Side-chain swaps in an antibody Fv against urease subunit gamma

Target, urease subunit gamma: MQLTQREQEKLLIFVAAELARKRQQRGLKLNYPEAMAILTAEIMEAARDGRSVAEIMTFGTTILRREDVMDGIAEMITDVQVEATFPDGTKLVTLHDPIQE

Starting Fv, with heavy (HC) and light (LC) chains each numbered sequentially: VH: QVQLQQSGPRLVRPSQTLSLTCAISGDSVTDSRSAWSWIRQSPSRGLEWLGRTYFNGKARNDYAVSVKSRITVNPDTSRNQFTLQLNSVTPEDTALYYCARARGEIFHPGHGPFDYWGQGTLVTVSS VL: QSALTQPASVSGSPGQSITISCTGTSSDDVVFILLNWYQQHPDKAPKVLLYEVNKRPSGVSSRFSGSKSGNTASLTISGLQAEDQADYHCSSLLKNFQVVFGGGTKLTVL

Predicted starting complex, target first:
Amino acid sequence: MQLTQREQEKLLIFVAAELARKRQQRGLKLNYPEAMAILTAEIMEAARDGRSVAEIMTFGTTILRREDVMDGIAEMITDVQVEATFPDGTKLVTLHDPIQE
Amino acid sequence: QVQLQQSGPRLVRPSQTLSLTCAISGDSVTDSRSAWSWIRQSPSRGLEWLGRTYFNGKARNDYAVSVKSRITVNPDTSRNQFTLQLNSVTPEDTALYYCARARGEIFHPGHGPFDYWGQGTLVTVSS
Amino acid sequence: QSALTQPASVSGSPGQSITISCTGTSSDDVVFILLNWYQQHPDKAPKVLLYEVNKRPSGVSSRFSGSKSGNTASLTISGLQAEDQADYHCSSLLKNFQVVFGGGTKLTVL
Repeated sequence: MQLTQREQEKLLIFVAAELARKRQQRGLKLNYPEAMAILTAEIMEAARDGRSVAEIMTFGTTILRREDVMDGIAEMITDVQVEATFPDGTKLVTLHDPIQE
Repeated sequence: QVQLQQSGPRLVRPSQTLSLTCAISGDSVTDSRSAWSWIRQSPSRGLEWLGRTYFNGKARNDYAVSVKSRITVNPDTSRNQFTLQLNSVTPEDTALYYCARARGEIFHPGHGPFDYWGQGTLVTVSS
Repeated sequence: QSALTQPASVSGSPGQSITISCTGTSSDDVVFILLNWYQQHPDKAPKVLLYEVNKRPSGVSSRFSGSKSGNTASLTISGLQAEDQADYHCSSLLKNFQVVFGGGTKLTVL
């Protein structure tokens, strides 16, 4: 069985998020790619769980706090856009300013 | 298996400090996947979350707005426990106090449900 | 006044299905995807019944189910049994990372 390129990209996001979670558990402040991986993976999982776009946008502001990331990362991440698979089709989810105090 | 064992006095005089301790077995107070909370219950107010401590590189705290000026929650890593201190108590602080662990599969430890609770300590504040 | 509102009491007969509601009272402060349900028998600490609206921990009967519509989460108990008589609490995270509990619902099994 061979994965499509999109399926390969989703697997890489999962692995990057798992690595970032292990670093977070060790108490490390996350860098930009680590924070992006976690936010992206959480959106994808919530969509797969059948949560609405509106619910994910509200939930998305509670995934990471400013204290979880290195200085400046919160301001660098203004929008996170994910094409996510829902039970009823593929939709675009955009989180606005997802890392807040 | 995780167990939370509470200790502390059951009678406190008004204006004094209420102090409770929650001893943890089967888990570590420093585990970054967990948050450690104090919750109280009274007939008039039901369940009230008071505050939490958790580790993210160092000990961090969040406190309920209603008690923020009077509360401290501290971990004790050497004894694997955490404490509640509530200053300047009044009879309105009379309640059944619980410690509880929050842990979920979501990244922030405060997201998870309270999956383990202490046995409860009824604290009476009166002269 | 809590940000989550529950009915004070609900009753049902054995074998029936009942539903307990939990409604957000302010605008968008409640993170409903993180809403939990707790069961509390007299003189005991609460126990997790459901988390993240509809997820069941290991050991919780499939008679307990959760749903959400708009600003209201619902706990449904099917095949009501005498041991289901207890207090039921909803709880969630607010956007400012505060935790809120509903006022609780006393379930009476007739």

All structures here are predicted, and each outcome is computed from the modelled interface rather than measured.

1. Change: HC R to G at position 33, HC R to K at position 52 and LC V to Y at position 53. Predicted hold on the target: looser. HC R52 sits near the like-charged target R65, and lysine keeps that charge. LC V53 only grazes target R51, and HC R33 has no stable partner. The mutant cannot be placed reliably, so the cause is unclear, and the starting design remains the reference.

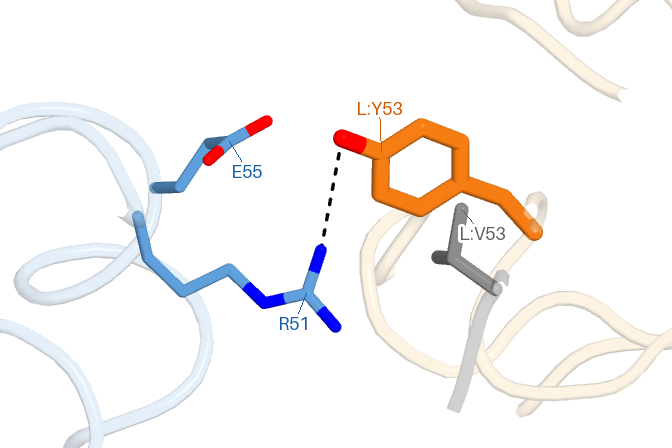
LC V to Y at position 53, with the old side chain gray, the new one orange, and target R51 and E55 blue. The close-ups each come from a single predicted structure, whose polar contacts are dashed; some don't hold up in repeat predictions, and the text doesn't count them.

2. With HC N to L at position 56 and HC E to D at position 105, predicted engagement is better than the reference's. HC 56 trades a hydrogen bond to target D68 for packing against target Q24 and Q25, while HC R60 picks up D68 in a salt bridge. HC 105 makes no lasting contact either way, so leucine is the likelier contributor, though it is not tested alone. This mutant becomes the reference.

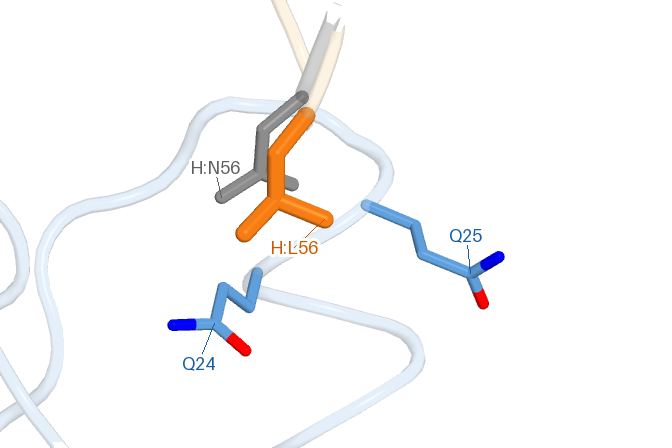
HC N to L at position 56, beside target Q24 and Q25.

3. The mutant carries LC E to Y at position 52 and LC K to H at position 95; predicted affinity decreases. Histidine still lies against target T58 and hydrogen-bonds to T61. Tyrosine replaces a salt bridge to target R51 with a backbone hydrogen bond, and losing that charge pair may be the cost.

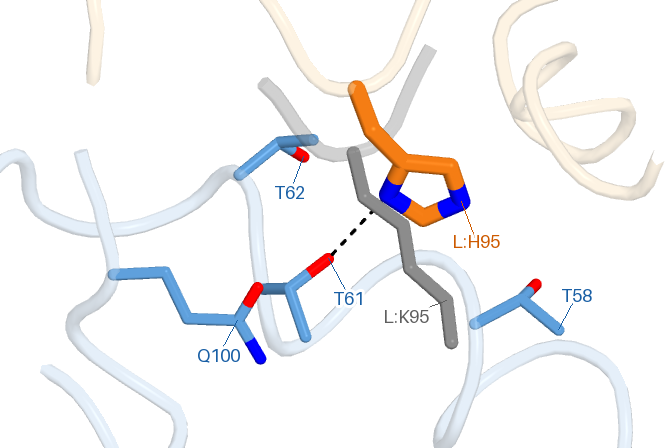
LC K to H at position 95, near target T58, T61 and T62.

4. Under three LC swaps, V to L at position 31, L to T at position 93 and F to M at position 97, computed affinity falls sharply. The original side chains cover target T58, F59, T62, R65 and E101. Reshaping so much nonpolar surface may spoil the fit, but there is no trustworthy pose to check.

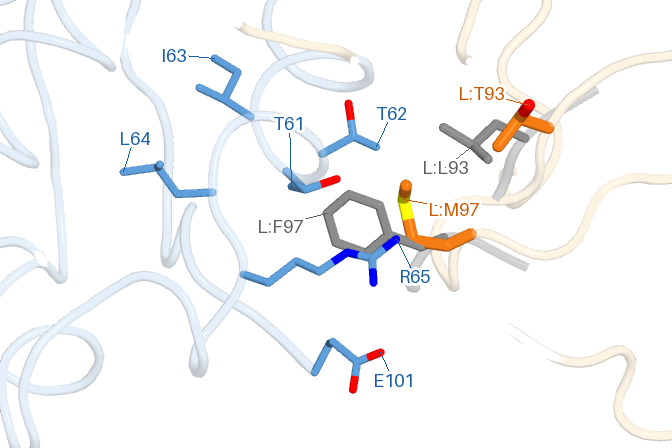
LC F to M at position 97 and L to T at position 93, near target T62, R65 and E101.

5. Grafting LC D to F at position 28, L to D at position 94 and N to F at position 96 onto the reference greatly loosens its predicted grip. None of the originals does more than brush the target, so they may matter for loop shape. The mutant has no dependable binding mode to confirm this.

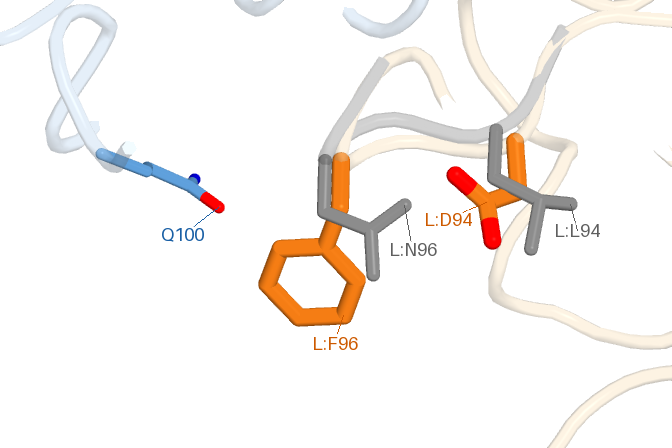
LC N to F at position 96 and L to D at position 94, overlaid near target Q100.

6. The modelled grip of the mutant with HC I to G at position 106 and LC F to R at position 97 loosens. HC 106 skims target Q25 before and after. Arginine keeps the packing against target T62 and R65 but loses E101 and brings a positive charge close to R65, probably an unfavorable pairing.

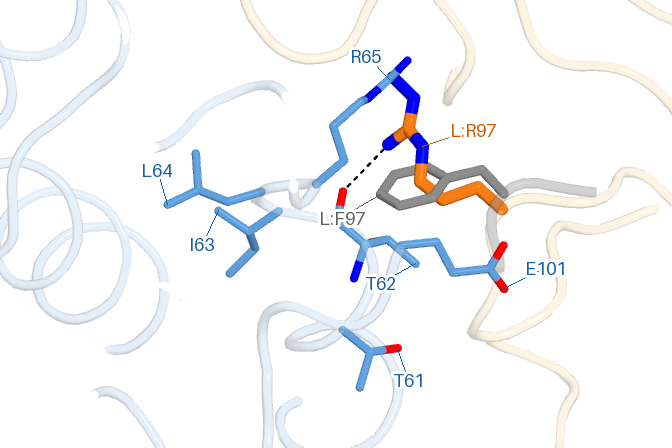
LC F to R at position 97, facing target T62, R65 and E101.

7. Change: HC Y to F at position 54, A to W at position 59 and F to Y at position 107. Predicted hold: tighter. HC Y107 stays against target R21 and gains a hydrogen bond to E18, which phenylalanine's ring cannot make. HC F54 still rests on target R65 without the former hydrogen bond, and HC W59 finds no regular partner. The added hydroxyl plausibly helps, and all three swaps enter the reference together.

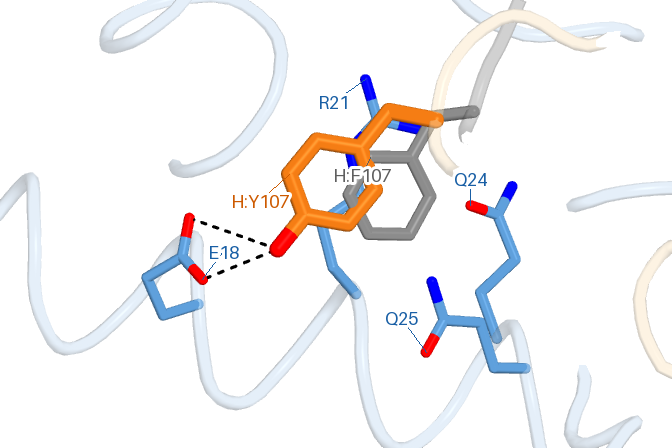
HC F to Y at position 107, among target E18, R21, Q24 and Q25.

8. With HC Y to F at position 107, LC V to F at position 31 and LC F to R at position 97, predicted engagement is far worse. The bond to target E18 disappears. The bulkier LC F31 reaches target T62 while HC H111 loses it, which suggests crowding. LC R97 gains backbone hydrogen bonds and a salt bridge to target E101, yet again sits beside the positive R65.

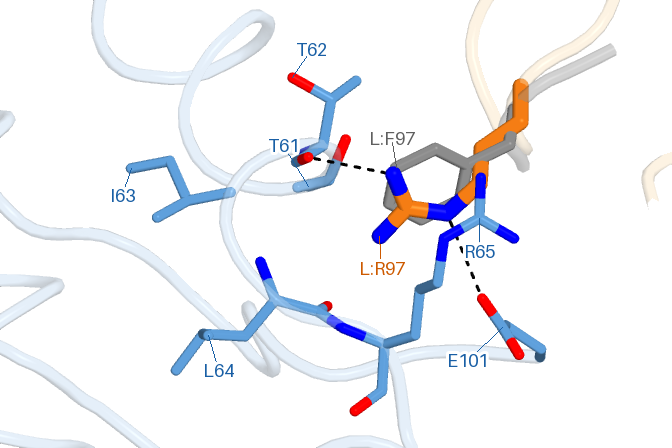
LC F to R at position 97, with target T62, L64, R65 and E101.

9. The mutant carries LC I to L at position 33 and LC F to S at position 97; expected affinity decreases. Leucine keeps target R51 and F59 but drops E55. LC F97 spans target T62, L64, R65 and E101, whereas serine hardly reaches R65 and is probably too small for this patch.

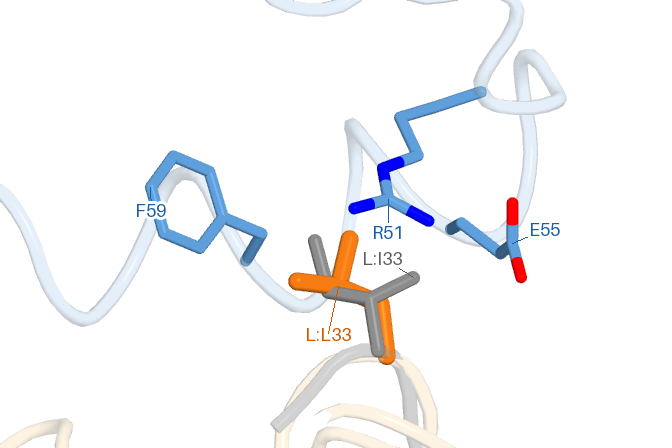
LC I to L at position 33, beside target R51, E55 and F59.

10. Under HC G to I at position 57 and LC E to R at position 52, predicted affinity drops steeply. Isoleucine presses against target Q24 and G27, where glycine makes only glancing contact, and may strain the binder's loop. The charge reversal at LC 52 likely repels target R51.

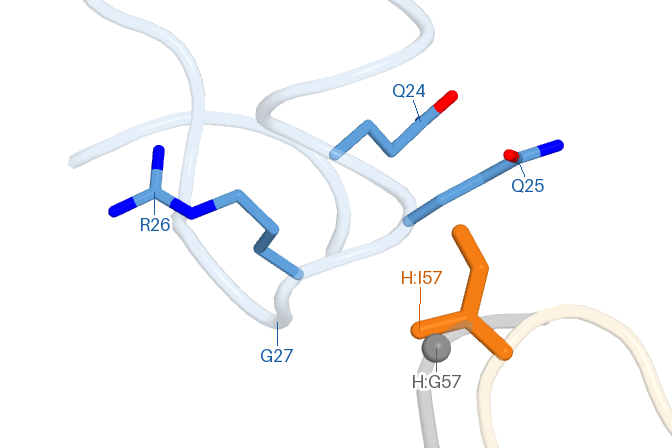
HC G to I at position 57, alongside target Q24 through G27.

11. Adding HC Y to L at position 107 and LC V to I at position 31 greatly weakens the modelled grip. Leucine touches target R21 and I38 but cannot hydrogen-bond to E18. As in mutant 8, a larger LC 31 reaches target T62 and HC H111 loses its bond to that backbone, again hinting at limited room.

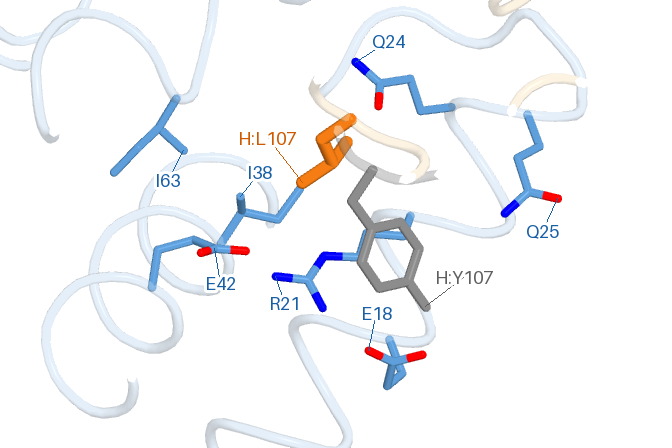
HC Y to L at position 107, near target E18, R21 and I38.

12. The predicted grip of the mutant with HC F to Y at position 54 and HC I to L at position 106 loosens. The restored hydroxyl hydrogen-bonds to target R65 at the expense of ring packing, and HC 106 still just brushes target Q25. Packing against target E18, T61 and L64 is also lost, so the Fv may sit less snugly.

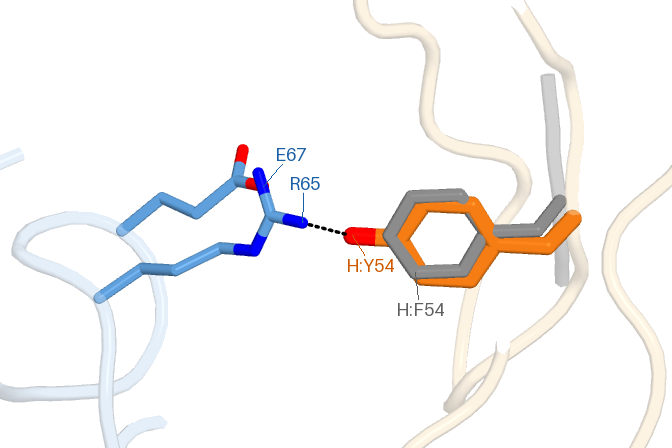
HC F to Y at position 54, beside target R65 and E67.

13. Change: HC R to I at position 60 and LC V to T at position 31. Predicted hold: much looser. Isoleucine cannot replace the arginine's salt bridges to target E67 and D68, and threonine puts a hydroxyl where valine meets target T58 and F59. Either could hurt, and no reliable pose emerges.

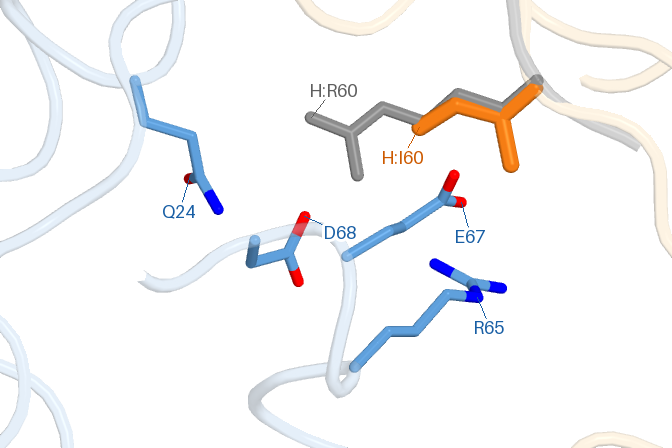
HC R to I at position 60, overlaid near target R65, E67 and D68.

14. With HC G to A at position 57 and HC Y to F at position 107, computed engagement is worse. Alanine, like glycine, scarcely meets the target. Phenylalanine lies against target R21 and Q25 without the E18 hydrogen bond, which points to the missing hydroxyl, although the loop may also need glycine's flexibility.

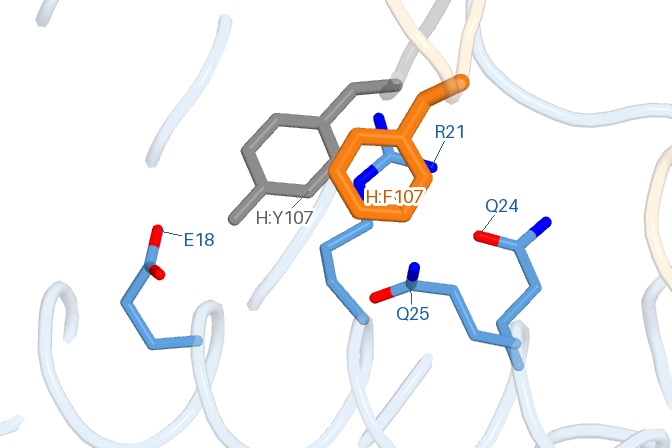
HC Y to F at position 107, among target E18, R21, Q24 and Q25.

15. The mutant carries HC Y to D at position 107 and LC F to Q at position 97; predicted affinity is far lower. One ring leaves target E18 and R21, and the other leaves the patch around target R65. Lost aromatic packing is a reasonable guess, but the new complex is too uncertain to inspect.

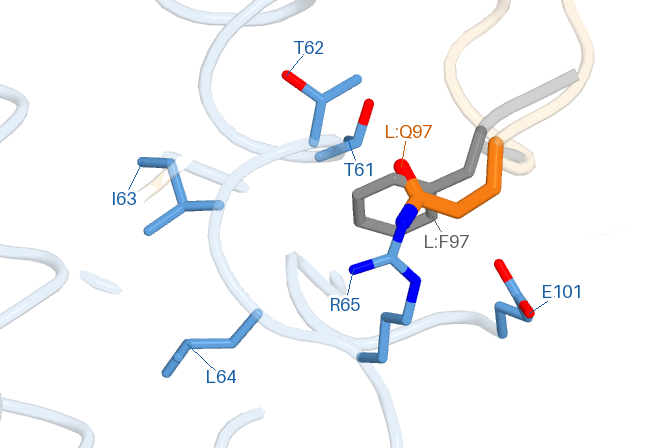
LC F to Q at position 97, overlaid near target T62, L64, R65 and E101.

16. Under HC F to Y at position 54, HC R to Y at position 60 and LC L to M at position 34, modelled affinity plunges. HC Y60 still touches target E67 but forms neither salt bridge, and methionine loses the leucine's contact with target F59. A hydrogen bond from HC Y54 to target R65 apparently cannot compensate.

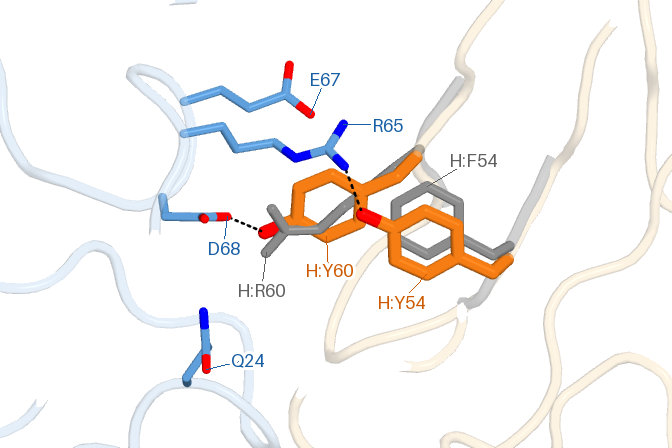
HC R to Y at position 60 and F to Y at position 54, near target R65, E67 and D68.

17. Grafting HC L to S at position 56 and HC Y to W at position 107 onto the reference greatly loosens its predicted grip. Serine gives up most of leucine's contact with target Q24. Tryptophan, like phenylalanine, settles against target R21 and Q25 and misses E18, so a bigger ring seems no substitute for tyrosine.

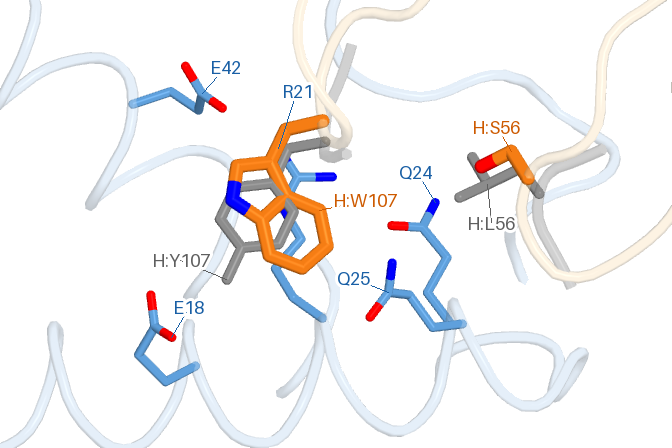
HC Y to W at position 107 and L to S at position 56, near target E18, R21, Q24 and Q25.

18. The predicted grip of the mutant with HC I to L at position 106 and HC G to V at position 110 tightens. HC 106 goes from grazing target Q25 to packing against F59, and valine lightly touches target R65 where glycine has no partner. HC Y107 exchanges its hydrogen bond to target E18 for bonds to Q24 and the R21 backbone, and HC K58 gains a salt bridge to target E67. The same leucine misses F59 in mutant 12, so valine may be reshaping the loop. Both swaps are kept.

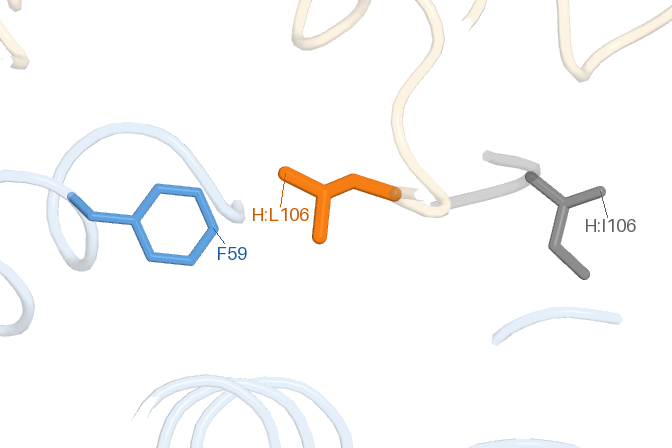
HC I to L at position 106, beside target F59.

Mutant 18 is the best design overall and is predicted to bind far better than the start. It combines the HC swaps of mutants 2, 7 and 18: VH: QVQLQQSGPRLVRPSQTLSLTCAISGDSVTDSRSAWSWIRQSPSRGLEWLGRTFFLGKWRNDYAVSVKSRITVNPDTSRNQFTLQLNSVTPEDTALYYCARARGDLYHPVHGPFDYWGQGTLVTVSS VL: QSALTQPASVSGSPGQSITISCTGTSSDDVVFILLNWYQQHPDKAPKVLLYEVNKRPSGVSSRFSGSKSGNTASLTISGLQAEDQADYHCSSLLKNFQVVFGGGTKLTVL

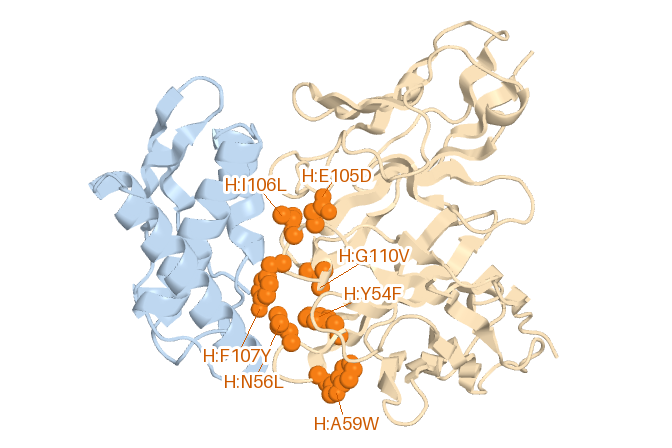
The final complex, with the target pale blue, the binder pale orange and side chains that differ from the start as orange spheres.

So what does this target want? The predictions favor nonpolar cover around target F59 and T62, supplied by HC L106 and LC V31, I33, L34 and L93, with an aromatic ring at LC 97 and HC H111 hydrogen-bonding to T62. They favor complementary charges nearby: HC K58 and R60 for the target's E67/D68 patch, HC D62 for target R65, LC E52 for target R51 and LC K68 for target E55. Along the target's R21 to Q25 helix, they prefer leucine at HC 56 and a tyrosine at HC 107 that both packs and hydrogen-bonds.

They disfavor enlarging HC G57 or LC V31, removing the charge pairs at HC 60 or LC 52, and replacing HC Y107 or LC F97. Every mutant combines swaps, so these single-position preferences remain inferences.